The target was a VOC family protein from Demequina.

Target sequence: MASVATYLNFDGNCLEAFEFYKGIFGGEFLGEPMRMGDVPPSPGMPPLAPGEAERIMHVALETVAGHQIMGSDTMPSMGHVLRPGNTTYINLMVDTEEEARDLFTALSDGGEVEMPPTPMFWGDLYSAFTDRFQIQWMVIAPLEEELGHS

Starting nanobody, numbered sequentially along the chain: DVQLVESGGGLVQAGGSLRVSCAASGRTSSILIMGWFRQAPGKEREFVAAIFVPQGYTYYADSVKGRFTISRDSAKNTVYLQMNSLKPEDTAVYYCAAFVERLSGSRTLGKGWDYWGQGTQVTVSS

Modelled complex:
Amino acid sequence: MASVATYLNFDGNCLEAFEFYKGIFGGEFLGEPMRMGDVPPSPGMPPLAPGEAERIMHVALETVAGHQIMGSDTMPSMGHVLRPGNTTYINLMVDTEEEARDLFTALSDGGEVEMPPTPMFWGDLYSAFTDRFQIQWMVIAPLEEELGHS
Amino acid sequence: DVQLVESGGGLVQAGGSLRVSCAASGRTSSILIMGWFRQAPGKEREFVAAIFVPQGYTYYADSVKGRFTISRDSAKNTVYLQMNSLKPEDTAVYYCAAFVERLSGSRTLGKGWDYWGQGTQVTVSS
């Protein structure tokens, strides 16, 4: 059974980020957030570094239209390097301008706005920004009040 | 239901190399970690290496670090263990295991890994 989800990486603040997203999109995490300390100990397995047991191995949340975001923390003891970049956006295409403006306001709080909600010539309200956790978003909705139609 | 099938074991001389494979089938989307364990006669099963499926992070027992490499082919749902600089002490049955996503309700600290293969024998002669 095929599906698509967006996987997000963090450097120790994954749970904080997903609590923030949960407050915005609503609902519950899909399953329990799984921590590195949930991995069963076994003979020969090196102990985790201090503080690493609390780092998130996996968490998932449904956003709009059934699309899931998933996340985890890097593990510094395993040599993982997080490289934030600018080539990927999560595009939220919602039904109304009100919903788009509400999502923009909530998600962009504490972040960096690239474009505030702006009516575009092709008929959409458009915004783009980086949130406080370095995740890049677009929020789009059709422009409302089709002038000249009843 | 996840099924794990190991292959690639055999006899090899000390200092040699061998690669074992583990093919996963069934509900593979629930797998968070795939790992390799080994058990020599008369000894308890011990951890060898693991790979975190979505992120690709790897984790090794100190006894194999620098000699063994775990890797994954996501298109084939297959995990490999490349074993270099083999020693007679590496002789064991090598088992593939999977740790899967937990349902809500509780953390299951201290529970075992959820799925295991039948094992593949690796014998290193001196």

All structures and outcomes here were predicted by a model, not measured in an assay.

## Trial 1: L103P

With L103P, in the binder's CDR3, computed binding went up, and this design became the reference. Leucine had only grazed target Glu32, and proline likewise only grazed Gly31 and Glu32. Nearby, binder Ser104 settled against target Gly31, while binder Glu101 left target His58. Proline restricts the backbone, so it may have helped by shaping the loop.

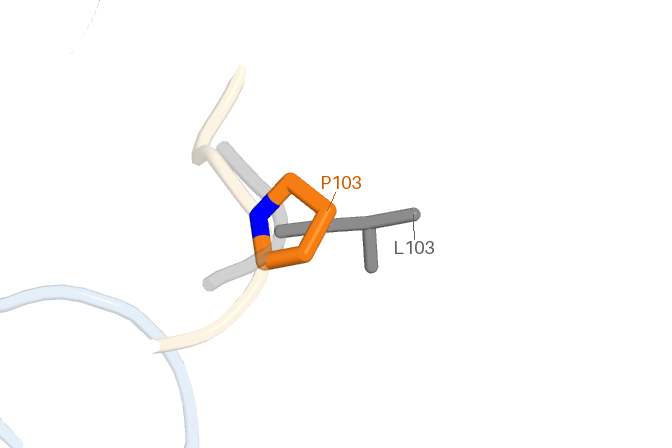
L103P, with the old side chain gray and the new one orange; target residues, blue in close-ups, are too distant to appear here. Dashes in these pictures mark polar contacts in a single prediction; the text follows the consensus of the predictions, so the two can differ.

## Trial 2: S106R

The CDR3 mutation S106R left predicted binding unchanged and was not kept. Arginine could in principle pair with target Glu32, but it only skimmed that residue, as serine had.

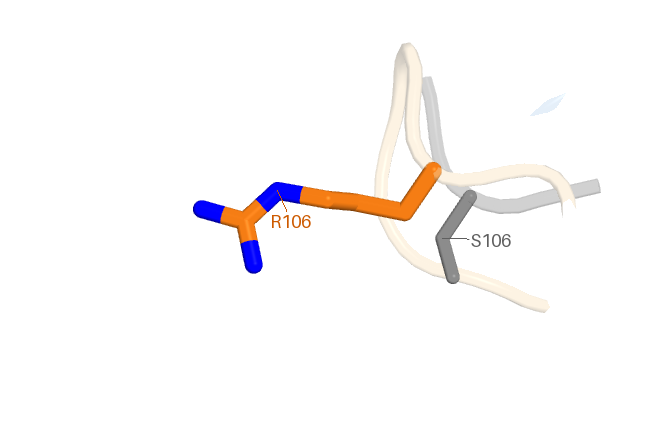
S106R, with no target residue near enough to draw.

## Trial 3: S106E

The opposite charge, S106E, was also computed to be neutral, and the reference stood. Glutamate hardly met target Glu32, and binder Ser104 lost its contact with target Gly31. Charge seemed to matter little at position 106.

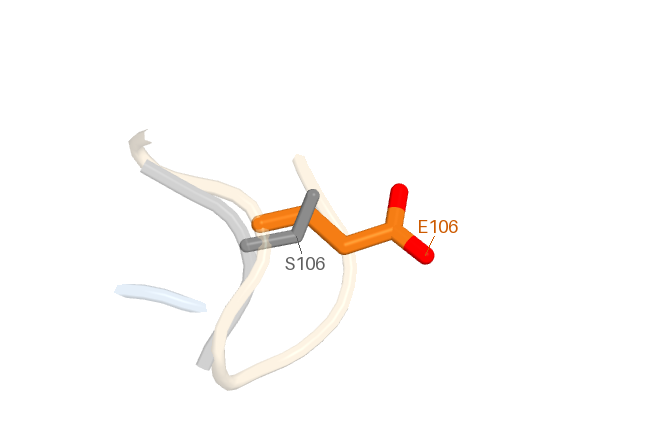
S106E, with no target residue in drawing range.

## Trial 4: R107S

Computed binding held steady with R107S in CDR3, which was set aside. Arginine had lain against target Glu32 and the like-charged Arg35 and formed a salt bridge with Asp38; serine made no lasting contact. Binder Thr108 may have compensated by meeting target Met34 and hydrogen-bonding to Asp38.

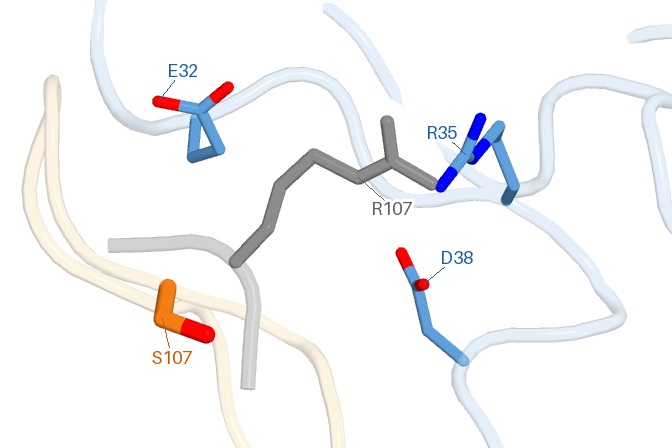
R107S beside target Glu32, Arg35 and Asp38.

## Trial 5: S104G

S104G, in CDR3, was computed to be unfavorable and was dropped. Serine had rested on target Gly31 and hydrogen-bonded to the backbones of Phe29 and Gly31, whereas glycine only brushed Gly31. Binder Arg102 also lost its backbone hydrogen bond with target Glu32, suggesting that removing the side chain loosened this stretch of loop.

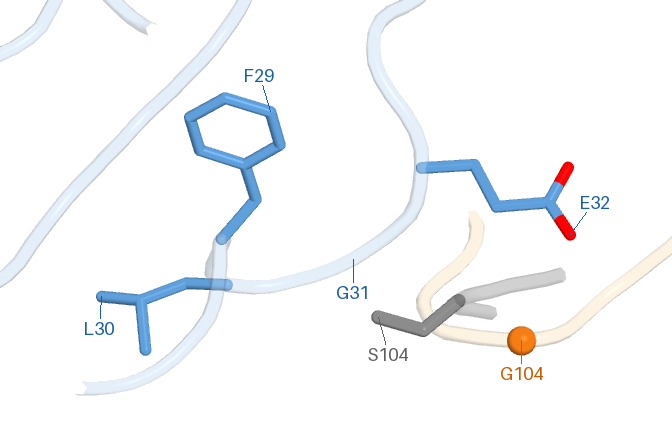
S104G with target Phe29, Leu30, Gly31 and Glu32.

## Trial 6: F52W

In CDR2, F52W made the design no more or less likely to bind, by the model, so phenylalanine stayed. Its ring had contacted target Met36, Met57 and Met78. The larger tryptophan kept Met36 and Met78 but lost Met57, gaining no new partner for its bulk.

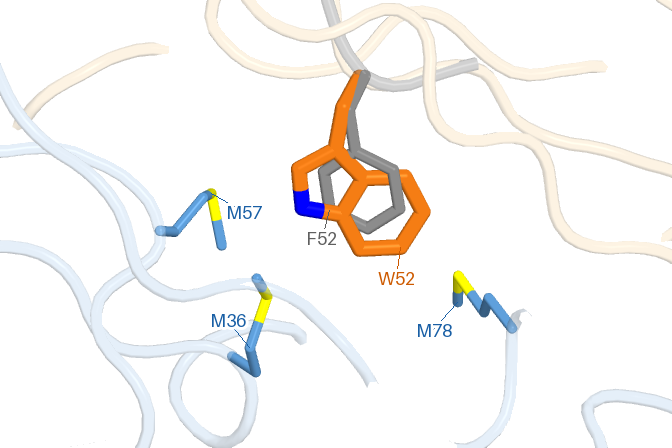
F52W among target Met36, Met57 and Met78.

## Trial 7: P54Y

Predicted binding was improved by P54Y in CDR2, which joined L103P in the reference. Proline had reached only target Tyr7, while tyrosine also reached His58 and Met70, side chains that suit an aromatic partner. Binder Tyr57 gained a hydrogen bond to the backbone of target Met75. These gains apparently outweighed contacts lost between binder Phe52 and target Met78, and between binder Tyr59 and target Pro46.

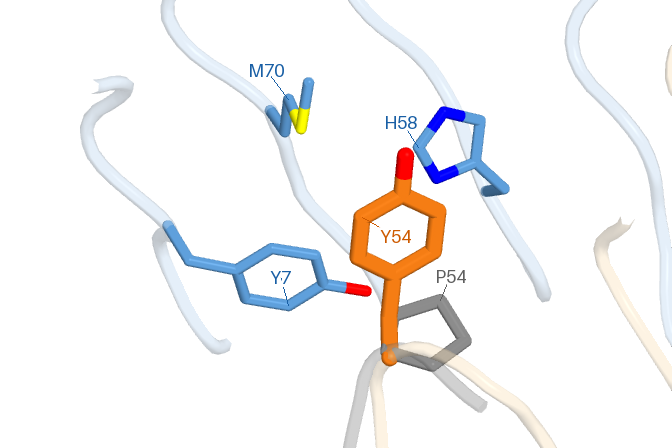
P54Y with target Tyr7, His58 and Met70.

## Trial 8: S104K

Back in CDR3, S104K did not shift computed binding and was not adopted. Lysine preserved serine's contact with target Gly31 and added a salt bridge to Glu28. It also approached target Lys22, whose like charge may have offset the attraction.

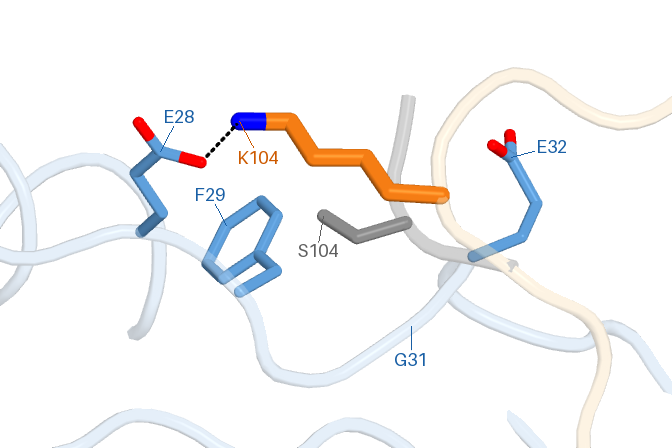
S104K near target Glu28, Phe29, Gly31 and Glu32.

## Trial 9: K111R

The conservative CDR3 mutation K111R was neutral by the model, leaving the reference in place. Neither side chain engaged the target steadily, and a new contact between binder Trp113 and target Pro40 brought no evident benefit.

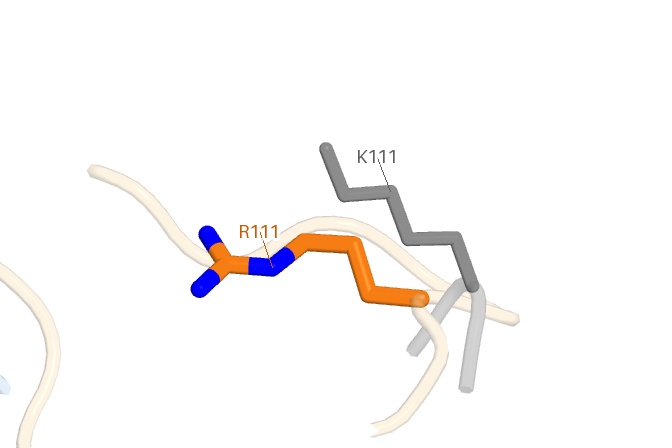
K111R, with the target too distant to draw.

## Trial 10: S104R

Predicted binding was unchanged by S104R, and serine was retained. Arginine kept the contact with target Gly31, lay along Glu28 and Phe29, formed a salt bridge with Glu28 and hydrogen-bonded to the Phe29 backbone. The contacts did not explain why these additions gave no advantage.

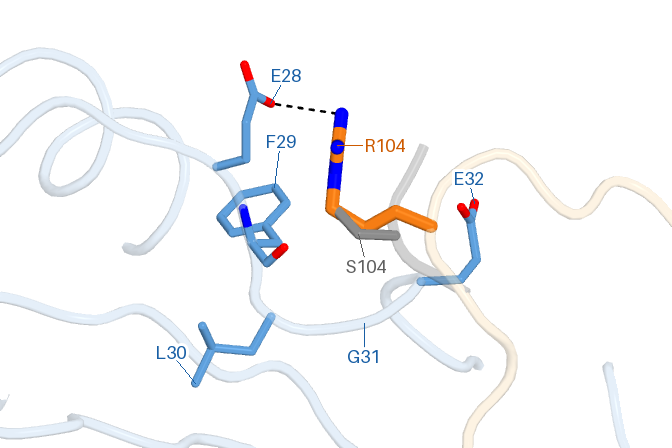
S104R alongside target residues Glu28 through Glu32.

## Trial 11: R102Q

R102Q, in CDR3, was computed to be neutral and went no further. Like arginine, glutamine leaned on target Met34 and made a backbone-to-backbone hydrogen bond with Glu32, neither of which requires a charge. Binder Tyr57 lost contact with target His80 at no apparent cost.

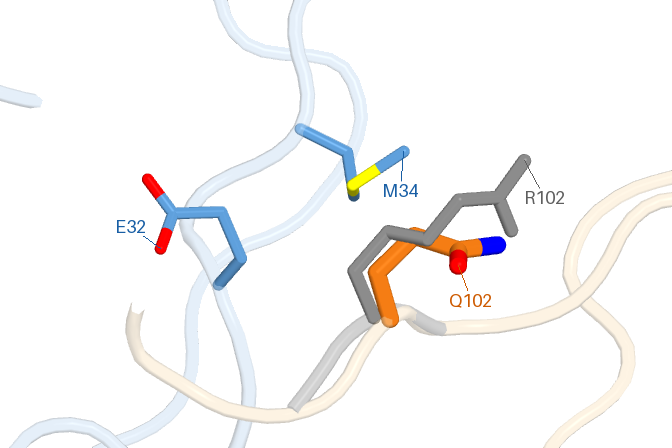
R102Q with target Glu32 and Met34.

## Trial 12: Y59N

Computed binding stayed level with Y59N in CDR2, so the reference kept tyrosine. The ring had rested against target Met78; asparagine met Pro46 instead, and binder Trp113 picked up target Pro40. The exchange appeared roughly even.

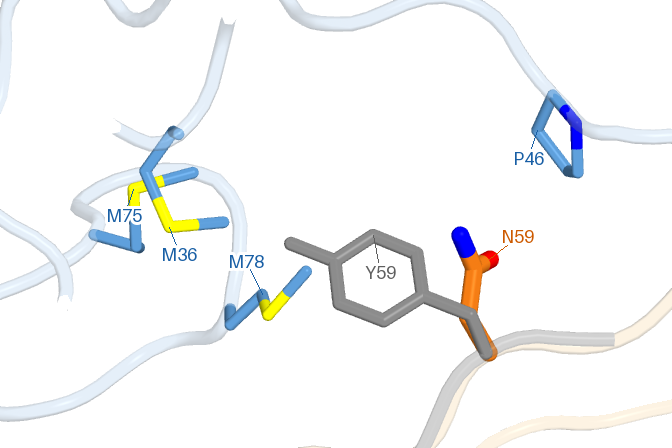
Y59N amid target Met36, Pro46, Met75 and Met78.

## Trial 13: S106N

S106N made no appreciable difference to predicted binding and was left out. Asparagine, like every residue tried at this CDR3 position, only grazed target Glu32, although binder Arg107 gained close contact with target Asp38.

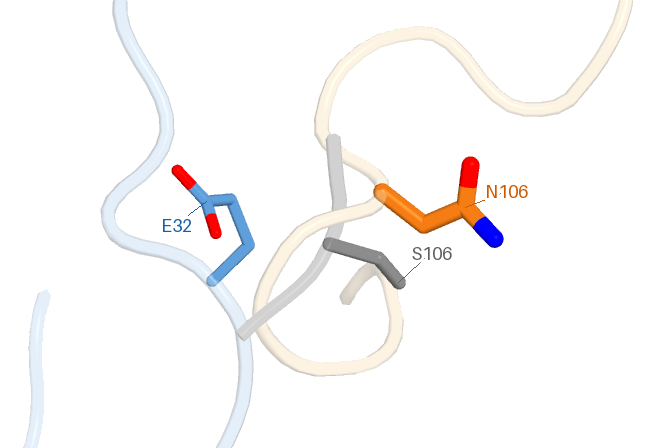
S106N near target Glu32.

## Trial 14: F52A

Removing a CDR2 ring with F52A left the design about as likely to bind, by the model, and the reference remained. Alanine lost phenylalanine's contacts with target Met36 and Met57, and binder Gln55 lost its hydrogen bond to target Tyr7. Binder Tyr59 now touched target Met36, perhaps making up part of the loss.

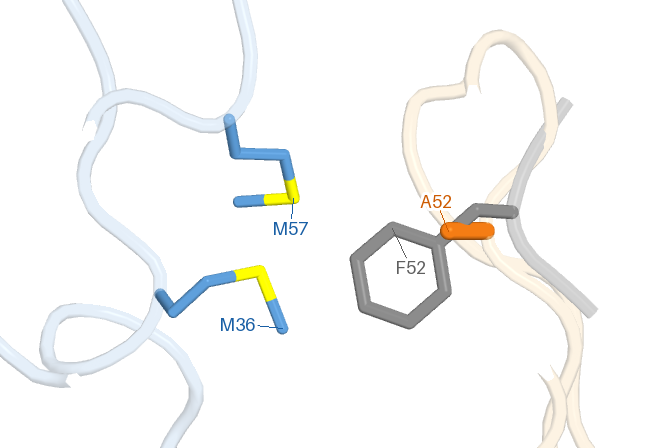
F52A with target Met36 and Met57.

## Trial 15: Y54F

With Y54F in CDR2, predicted binding was unchanged, and tyrosine stayed. Phenylalanine contacted the same target residues: Tyr7, His58 and Met70. Since it lacks only the hydroxyl, the earlier gain at this position probably came from the ring.

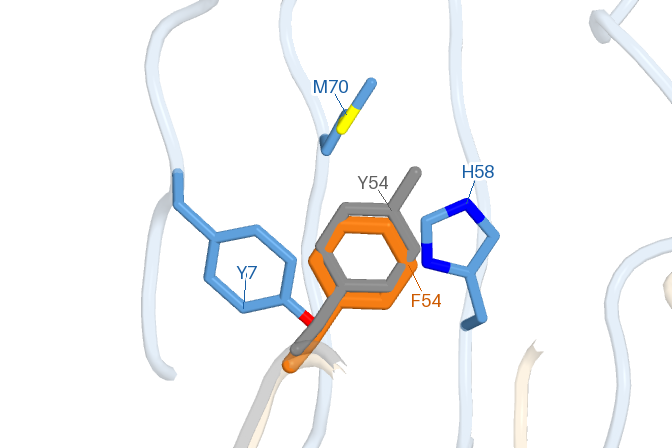
Y54F against target Tyr7, His58 and Met70.

## Trial 16: Y57W

Y57W, in CDR2, was computed to be favorable and entered the reference alongside L103P/P54Y. Tyrosine had touched target Met75, Met78 and His80, with hydrogen bonds to His80 and the Met75 backbone. Tryptophan gave up those bonds and lay against Thr74, Met75 and His80, where its broader ring may have fitted better.

Changes in CDR3 could also have contributed. Binder Arg107 gained a salt bridge with target Glu32 and a hydrogen bond to the Pro33 backbone, and binder Leu109 met target Asp38.

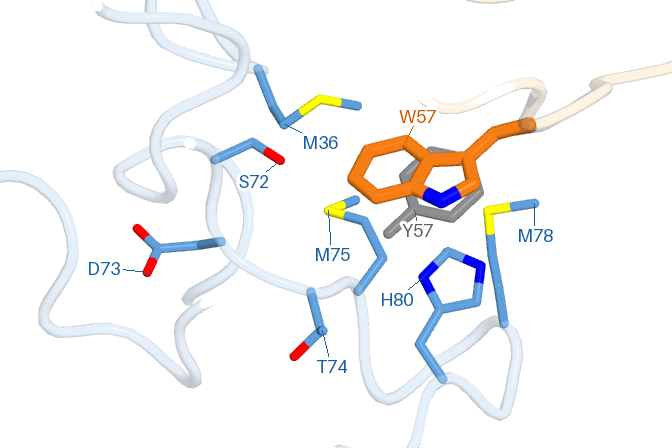
Y57W with nearby target residues, including Thr74, Met75, Met78 and His80.

## Trial 17: S104G

When S104G was tried on the updated reference, computed binding went down again, and serine was kept. Its hydrogen bond to the target Phe29 backbone and its packing against Gly31 gave way to faint contact with Gly31 and Glu32. Binder Phe99, Glu101 and Arg107 also lost packing against target Asp38, Gly31 and Glu32, respectively, again suggesting a loosened CDR3.

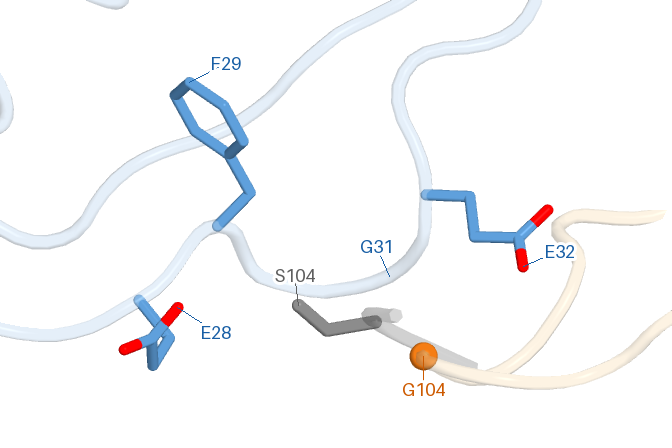
S104G beside target Glu28, Phe29, Gly31 and Glu32.

## The final design and its lessons

The best design carried P54Y/Y57W/L103P and was far more likely to bind, by the model, than the starting nanobody. Its interface was predicted with confidence.

Final sequence: DVQLVESGGGLVQAGGSLRVSCAASGRTSSILIMGWFRQAPGKEREFVAAIFVYQGWTYYADSVKGRFTISRDSAKNTVYLQMNSLKPEDTAVYYCAAFVERPSGSRTLGKGWDYWGQGTQVTVSS

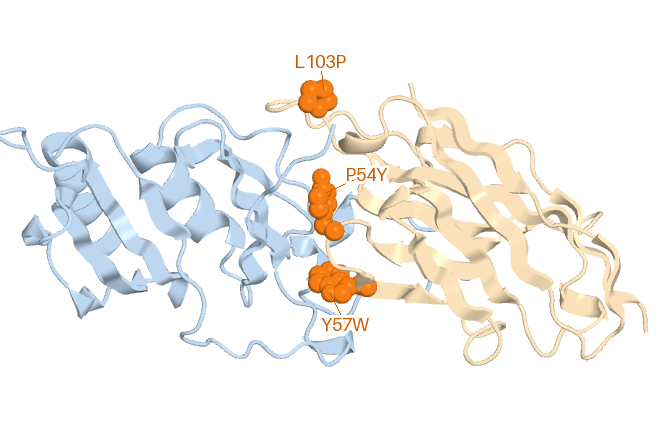
The whole final complex, with the target pale blue, the binder pale orange and the side chains that differ from the start as orange spheres.

Much of the modelled interface rested on positions that were never mutated, so their preferences remained untested. Binder Leu32, Ile33, Phe99 and Trp113 covered a hydrophobic surface including target Met34, Val39, Pro40 and Met57. Framework Phe47 lay along the target loop from Pro43 to Pro46, and binder Gln55 hydrogen-bonded to target Tyr7 and Ser72.

Around that core, the predictions favored aromatic side chains in CDR2: tyrosine or phenylalanine at 54, facing target Tyr7, His58 and Met70, and tryptophan at 57, facing Thr74, Met75 and His80. In CDR3 they favored proline at 103 and a side chain at 104 able to rest on target Gly31, with serine, lysine and arginine all serving. Binder positions 52, 59, 102, 106, 107 and 111 tolerated the substitutions tried, and added charge at 104 or 106 brought no predicted gain. The choice to avoid was glycine at 104, which reduced predicted binding in both backgrounds.